Interviewer: The target is a YbjN domain-containing protein from Arcanobacterium, and the binder is a nanobody; each chain is numbered sequentially from its first residue.
Target sequence: MAWFKKNKDTLTPSPVTIERVKQVFDNNEWTFDVDEERDNTLLTGFDGRFTVVRLIEESNILTIATYGTGAILPAERFGEALAWANNWNKETVFGTAHPHVDDDNDLIMNVDVSFPLEAGATDEQLERYVGLSVSLNVQAIDKYIEDLQIPQPEQNENE
Starting nanobody sequence: EVQLVESGGGLVQPGGSLRLSCAASGRTLGLSAMAWFRQAPGQEREFVAGINLLKGKTLYADSVRGRFTNSRDNSKNTLYLQMNSLRAEDTAVYYCAAKGYRNTGPIDDPNGMDYWGQGTLVTVSS

The predicted pose of the binder on its target:
Amino acid sequence: MAWFKKNKDTLTPSPVTIERVKQVFDNNEWTFDVDEERDNTLLTGFDGRFTVVRLIEESNILTIATYGTGAILPAERFGEALAWANNWNKETVFGTAHPHVDDDNDLIMNVDVSFPLEAGATDEQLERYVGLSVSLNVQAIDKYIEDLQIPQPEQNENE
Amino acid sequence: EVQLVESGGGLVQPGGSLRLSCAASGRTLGLSAMAWFRQAPGQEREFVAGINLLKGKTLYADSVRGRFTNSRDNSKNTLYLQMNSLRAEDTAVYYCAAKGYRNTGPIDDPNGMDYWGQGTLVTVSS
Repeated sequence: MAWFKKNKDTLTPSPVTIERVKQVFDNNEWTFDVDEERDNTLLTGFDGRFTVVRLIEESNILTIATYGTGAILPAERFGEALAWANNWNKETVFGTAHPHVDDDNDLIMNVDVSFPLEAGATDEQLERYVGLSVSLNVQAIDKYIEDLQIPQPEQNENE
Repeated sequence: EVQLVESGGGLVQPGGSLRLSCAASGRTLGLSAMAWFRQAPGQEREFVAGINLLKGKTLYADSVRGRFTNSRDNSKNTLYLQMNSLRAEDTAVYYCAAKGYRNTGPIDDPNGMDYWGQGTLVTVSS
């Protein structure tokens, strides 16, 4: 019994739902909030990097977007960040980096990945898609910080 | 569905110190900023100090720079305001405010905040 026992449901692709994504988080004991304003959206953080996980219901596309939390550059360095992102995107199969200048004229690097899942996914595939994405997104941000020698905010406001 | 609860207000003499706390609870993972505002009688709410959680930046109003210090407990969603060298003009109700990550406006605009606490009174008087 034990050596033949496979859960056929875990080996057969099933429709992807936000509830199945929540189950991935629960299985890994990852904390998250459900976004109250945007359907099928989970809010979380990995290694201090704010991350938004969203299932676009119409197309069944799962997106995982990680913010370059704490990695701010002045807007005048946009060209430098853009060149870094272009090189990263050229050499990396997974995780697309893009710089953004916000209304405060601060430059932030975001990294995202999307999966078209209208054909479904197994539980193992879904676990791997989410886990790999957050790991690679955080790695991209860490590399960006290292390569551009970006000052990190510290807990030195009360030393 | 975020609740903010301020504490630590009270009566203090000029030159004294006071520490305010703002505890955030509920769905806090989506917050992008937390800030302190204050309102004296007959005046509009004004920005005091804040932290942009996504950028890791702290900001201070010019009137409090060097006297007030923001800090945060990383293990609790609690923002602190250490107020030193207090003056009579610091007398006000102090409000904690926060905004969600989809709200991209500046943290020093009271009209742009999504969540507000009930306030805590600080009186600086001899």
Every structure and effect discussed here is computed, and no binding has been measured. Round 1 makes two mutations in CDR3, T104R and I107M. What do they do?

Designer: Together they make the nanobody more likely to bind, by the model, so both are carried into the parent sequence. The contacts don't really show why. T104 only grazes the target's D103, R104 settles into no steady contact, and residue 107 touches nothing before or after. L54 in CDR2 even loses its contact with the target's Y67. One possible reason is that a positive charge at 104 suits the acidic surroundings of D103.

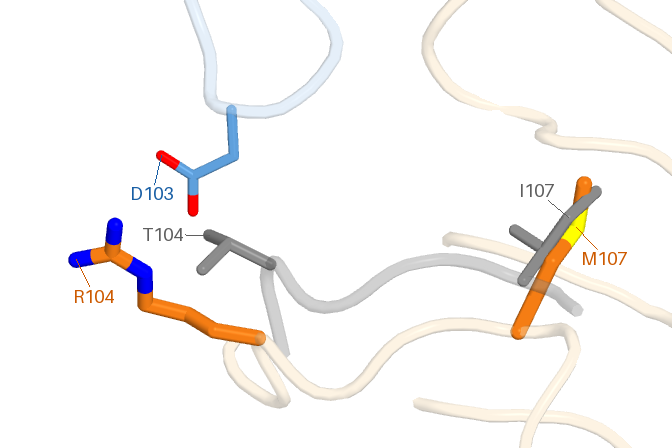
T104R and I107M in close-up, with the old side chains in gray, the new ones in orange and the target's D103 in blue. Each close-up shows one of several predicted models, with close polar atoms joined by dashes; some don't hold up in repeat predictions, and the text doesn't count them.

Interviewer: Round 2 stays in CDR3 with R102K and R104G. One mutation keeps a positive charge, the other removes one.

Designer: The predicted effect is strongly negative, and the parent sequence stays as it is. R102 forms a salt bridge with the target's E37 and lies along R38, despite the like charge there. With both mutations, the model no longer places the nanobody confidently, so no new contacts can be read. Losing the charge at 104 may contribute, but the pair doesn't separate the two effects.

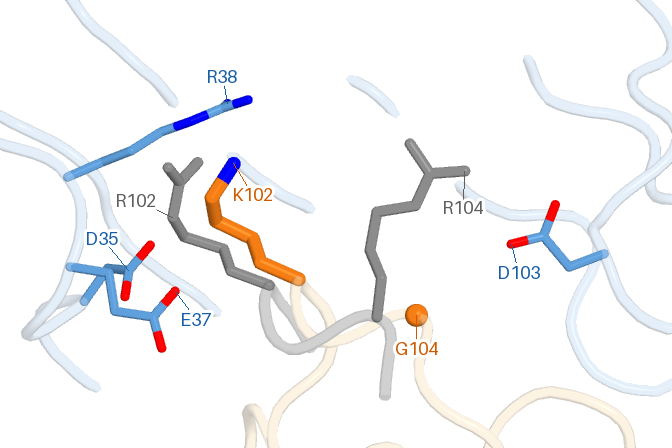
R102K and R104G in close-up, with the target's D35, E37, R38 and D103.

Interviewer: Round 3 tries R102K again, this time beside Y101M. Can methionine stand in for tyrosine?

Designer: Not in this pairing: the variant is much less likely to bind, by the model, and is dropped. Y101 hydrogen-bonds to the target's D35 and rests against L43, F50 and V52. Methionine is also greasy, but its side chain has no hydroxyl and no aromatic ring, which may be what is missed. The placement is again uncertain, and R102K could share the blame.

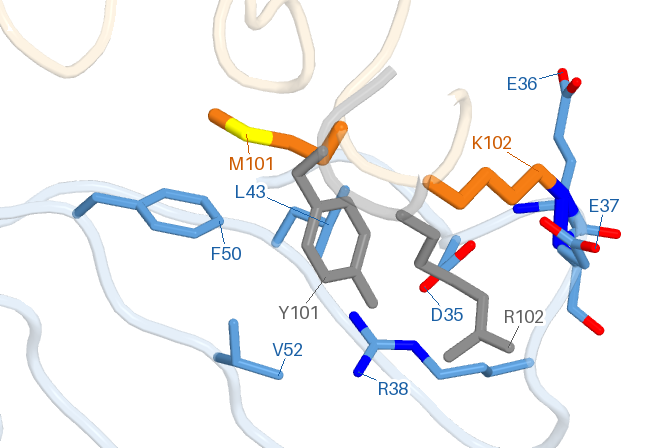
Y101M and R102K in close-up, with the target's D35, E36, E37, R38, L43, F50 and V52.

Interviewer: Round 4 enlarges two side chains, L29F in CDR1 and Y101W in CDR3.

Designer: By the model, binding becomes far less likely, and the parent sequence is kept. L29 sits against the target's F32 and D33, and its backbone hydrogen-bonds to D33. Y101 makes the contacts I've just described. Both replacements are still hydrophobic, so lost greasiness isn't an obvious explanation. Extra bulk may fit poorly, but without a trustworthy pose that is only a guess.

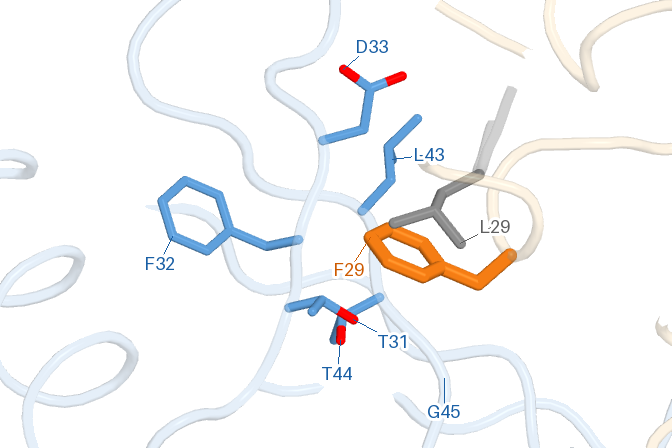
L29F in close-up, with the target's T31, F32, D33, L43, T44 and G45.

Interviewer: Round 5 moves to CDR2 with L54Q and K55E, so a greasy residue turns polar and a positive one turns negative.

Designer: The predicted effect is negative, and large; neither mutation is kept. L54 lies on the target's F50. K55 forms salt bridges with D102, D104 and D106 and also rests on I72 and I108. A glutamate facing three aspartates should be repelled, which probably explains much of the loss, though L54Q also puts a polar group against F50. The model finds no dependable placement for the pair.

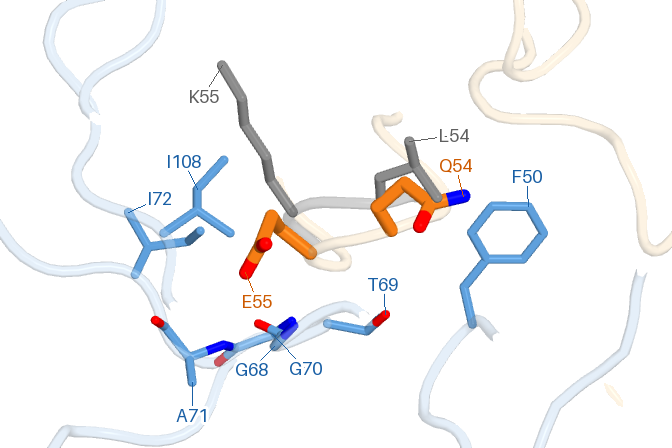
L54Q and K55E laid onto the earlier design's pose, with the target's F50, G68, T69, G70, A71, I72 and I108.

Interviewer: Round 6 brings L29F back, now with R102F.

Designer: This pair is also much less likely to bind, by the model, and the parent sequence doesn't change. Phenylalanine at 102 can't form the salt bridge that R102 has with the target's E37, a likely cost. L29F comes along again, so its own effect stays hidden, and the predicted placement is too unsure to show where either ring goes.

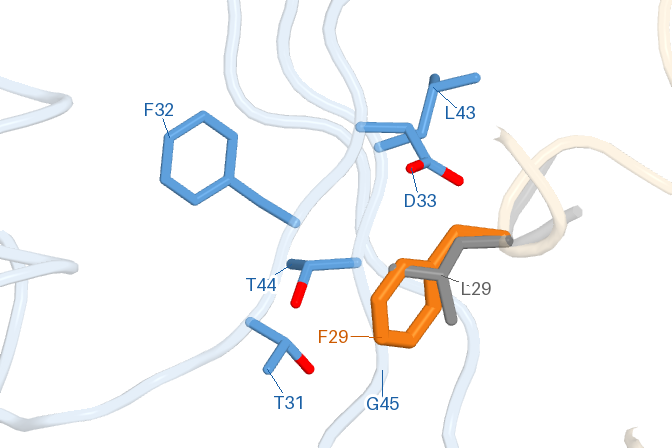
L29F in close-up, with the target's T31, F32, D33, L43, T44 and G45.

Interviewer: Round 7 swaps two glycines for aspartates: G30D in CDR1 and G56D in CDR2.

Designer: The model turns strongly against it, and both glycines stay. G30 lightly touches the target's D33, L43 and F50, while G56 skims P153. An aspartate at 30 brings a negative charge close to D33, so repulsion is a reasonable suspicion. The model gives no reliable pose, and the two mutations can't be told apart.

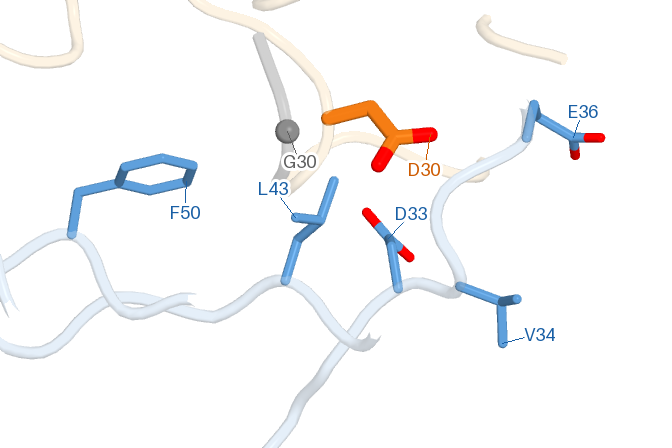
G30D in close-up, with the target's D33, V34, E36, L43 and F50.

Interviewer: Round 8 pairs R27L in CDR1 with Y101F in CDR3. The second removes only a hydroxyl.

Designer: Even so, the pair is far less likely to bind, by the model, and is set aside. R27 forms a salt bridge with the target's E36, hydrogen-bonds to the backbone of V34 and lies against D33 and E36. Leucine can offer neither the charge nor the hydrogen bond, and F101 can't keep the side-chain hydrogen bond to D35. Those polar losses may explain the result, in unknown shares.

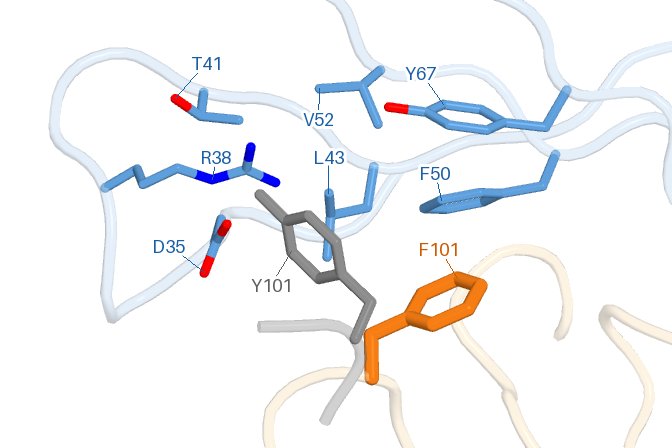
Y101F in close-up, with the target's D35, R38, T41, L43, F50, V52 and Y67.

Interviewer: Round 9 revisits both positions with R27N and Y101K.

Designer: The predicted effect is heavily negative once more, so R27 and Y101 remain. Asparagine is polar but uncharged, so the salt bridge with the target's E36 can't form. Lysine at 101 would set a charge where an aromatic ring rests on L43, F50 and V52, a probable mismatch. The nanobody's placement is again in doubt.

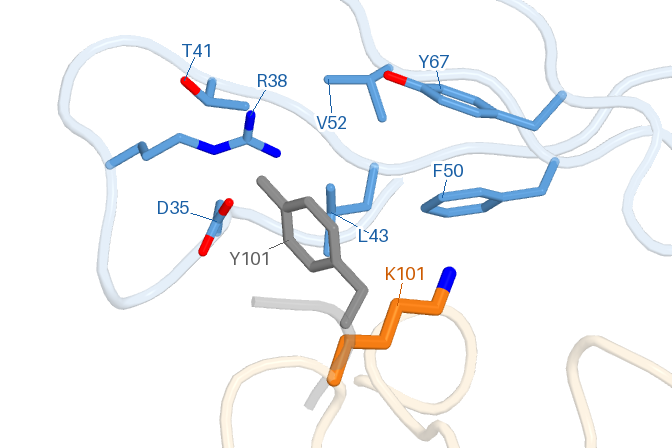
Y101K in close-up, with the target's D35, R38, T41, L43, F50, V52 and Y67.

Interviewer: Round 10 returns to position 56 with G56H, and adds P106R in CDR3.

Designer: This one is more likely to bind, by the model, and both mutations join the parent sequence. G56 has only a faint touch on the target's P153, whereas H56 lies against T69 and G70. That added surface may help. R106 has no steady contact here, and K55 gives up its contact with I108, so the contacts don't reveal what each mutation contributes.

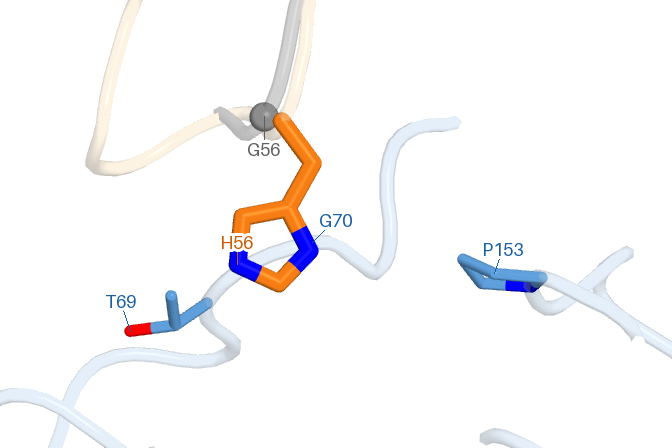
G56H in close-up, with the target's T69, G70 and P153.

Interviewer: Round 11 is Y101W with R102S, so tryptophan gets a different partner.

Designer: The pair is much less likely to bind, by the model, and the parent sequence holds. This time the pose is readable. W101 keeps the hydrogen bond to the target's D35 and the contacts with L43, F50 and V52, and adds R38. S102 keeps only a hydrogen bond to E37, losing the salt bridge. R27's salt bridge with E36 disappears too. The lost charge at 102 is the likelier culprit, though tryptophan isn't cleared.

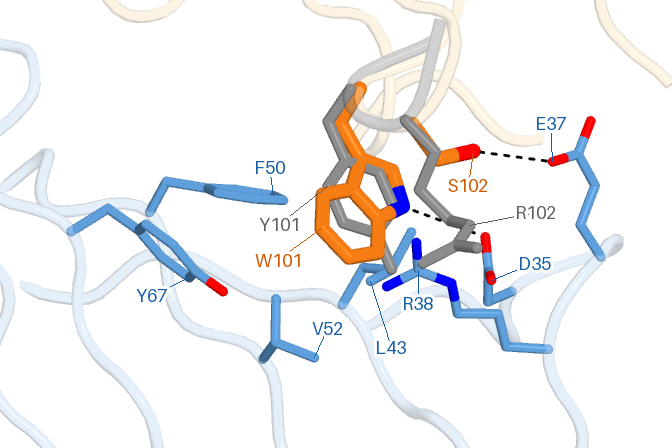
Y101W and R102S in close-up, with the target's D35, E37, R38, L43, F50, V52 and Y67.

Interviewer: Round 12 changes the new histidine, H56L, and adds G100H in CDR3.

Designer: The predicted effect is positive, and both mutations are carried forward. L56 still covers the target's T69 and G70 and now reaches P153 and E154 as well; a greasy side chain plausibly suits that proline. H100 just brushes D35 and L43. Elsewhere, R102 gains a salt bridge with D35 and K55 regains I108, while R27 loses its salt bridge with E36 and Y101 its contact with V52.

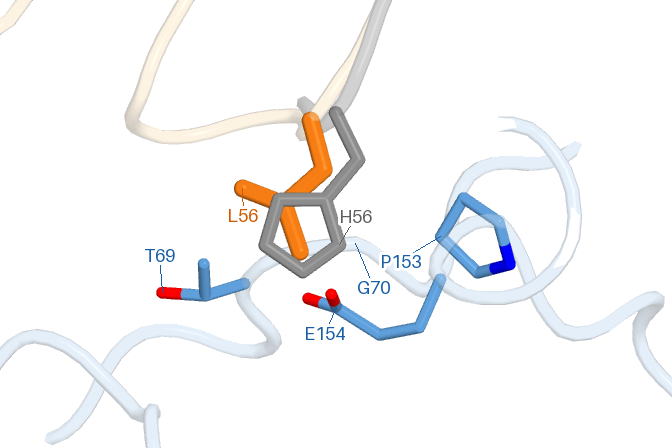
H56L in close-up, with the target's T69, G70, P153 and E154.

Interviewer: Round 13 tests L29W in CDR1 together with K55G in CDR2.

Designer: By the model this is far less likely to bind, so neither is kept. W29 holds its backbone hydrogen bond to the target's D33 and spreads onto L43, T44 and G45, though it leaves T31. G55 merely skims G70, A71 and I72, and all three of K55's salt bridges are gone. N52 picks up hydrogen bonds to D102 and D106, and R27 recovers its salt bridge with E36, yet the balance stays negative. Losing the lysine's charge is the likely main cost.

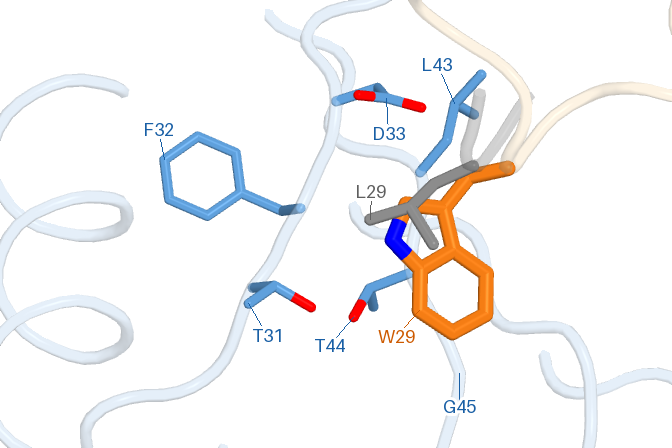
L29W in close-up, with the target's T31, F32, D33, L43, T44 and G45.

Interviewer: Round 14 has L29F again, with L54G.

Designer: The model marks it down heavily, and the parent sequence stands. F29 keeps every contact of L29 and adds L43, T44 and G45. G54 keeps its backbone hydrogen bond with the target's G70 but has no side chain to cover F50 and Y67. That lost greasy surface probably matters, though L29F hasn't been judged alone.

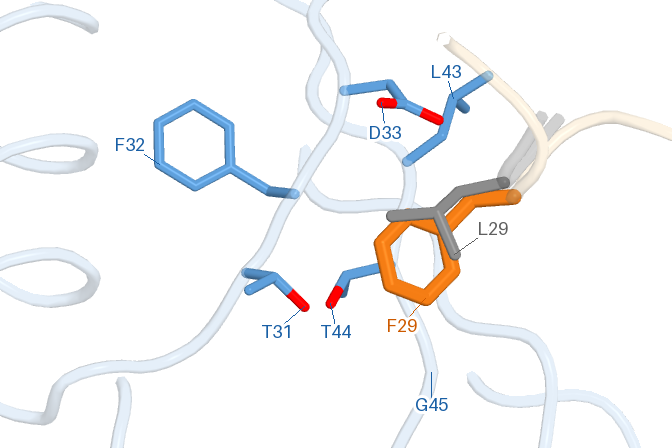
L29F in close-up, with the target's T31, F32, D33, L43, T44 and G45.

Interviewer: Round 15 combines L56G in CDR2 with R104D in CDR3.

Designer: The variant is much less likely to bind, by the model, and is not adopted. G56 falls back to a light touch on the target's G70 and P153, losing the cover L56 gives to T69 and E154. D104 places a negative charge near D103, where repulsion is expected. Either change could do harm, and the pair doesn't say which does more.

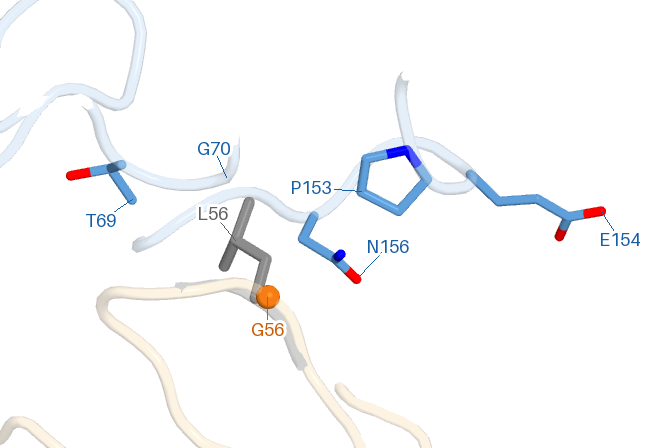
L56G in close-up, with the target's T69, G70, P153, E154 and N156.

Interviewer: So which sequence comes out on top?

Designer: The one from round 12, which is far more likely to bind than the starting nanobody, by the model. It carries G56L, G100H, T104R, P106R and I107M. In its predicted complex, R106 also forms a salt bridge with the target's D104.
Final nanobody sequence: EVQLVESGGGLVQPGGSLRLSCAASGRTLGLSAMAWFRQAPGQEREFVAGINLLKLKTLYADSVRGRFTNSRDNSKNTLYLQMNSLRAEDTAVYYCAAKHYRNRGRMDDPNGMDYWGQGTLVTVSS

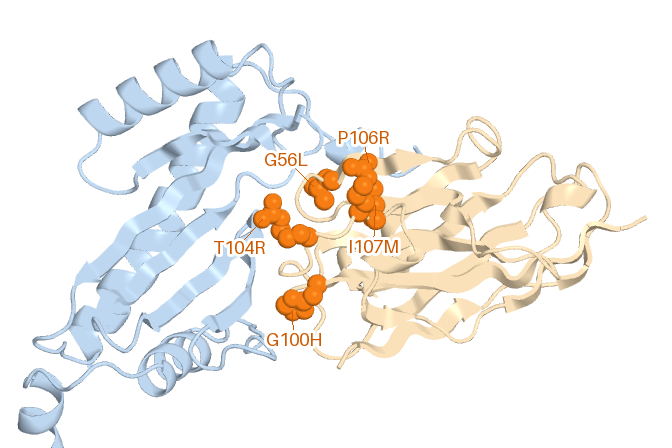
The whole final complex, with the target in pale blue, the nanobody in pale orange and the side chains that differ from the start as orange spheres.

Interviewer: What does this target want from a binder?

Designer: The predictions favor positive charge facing its acidic residues, and greasy or aromatic side chains between them. K55 answers D102, D104 and D106, and both its replacements, glutamate and glycine, sit in losing pairs. R102 answers D35 and E37; lysine, phenylalanine and serine all lose there in company, so charge alone may not be enough. R27 also appears worth keeping, though its salt bridge with E36 comes and goes.

For greasy contact, leucine is favored at 54, over F50 and Y67, and at 56, over T69, G70, P153 and E154. Tyrosine is favored at 101, where it joins a hydrogen bond to D35 with contacts on L43 and F50. Leucine at 29 is the safe choice, but its larger replacements never appear alone.

What to avoid, on these predictions, is negative charge near the aspartates, as at 30, 55 or 104, and glycine where a side chain covers the target, as at 54 and 56. Every round changes two residues, so these are patterns across pairs, not proven single effects.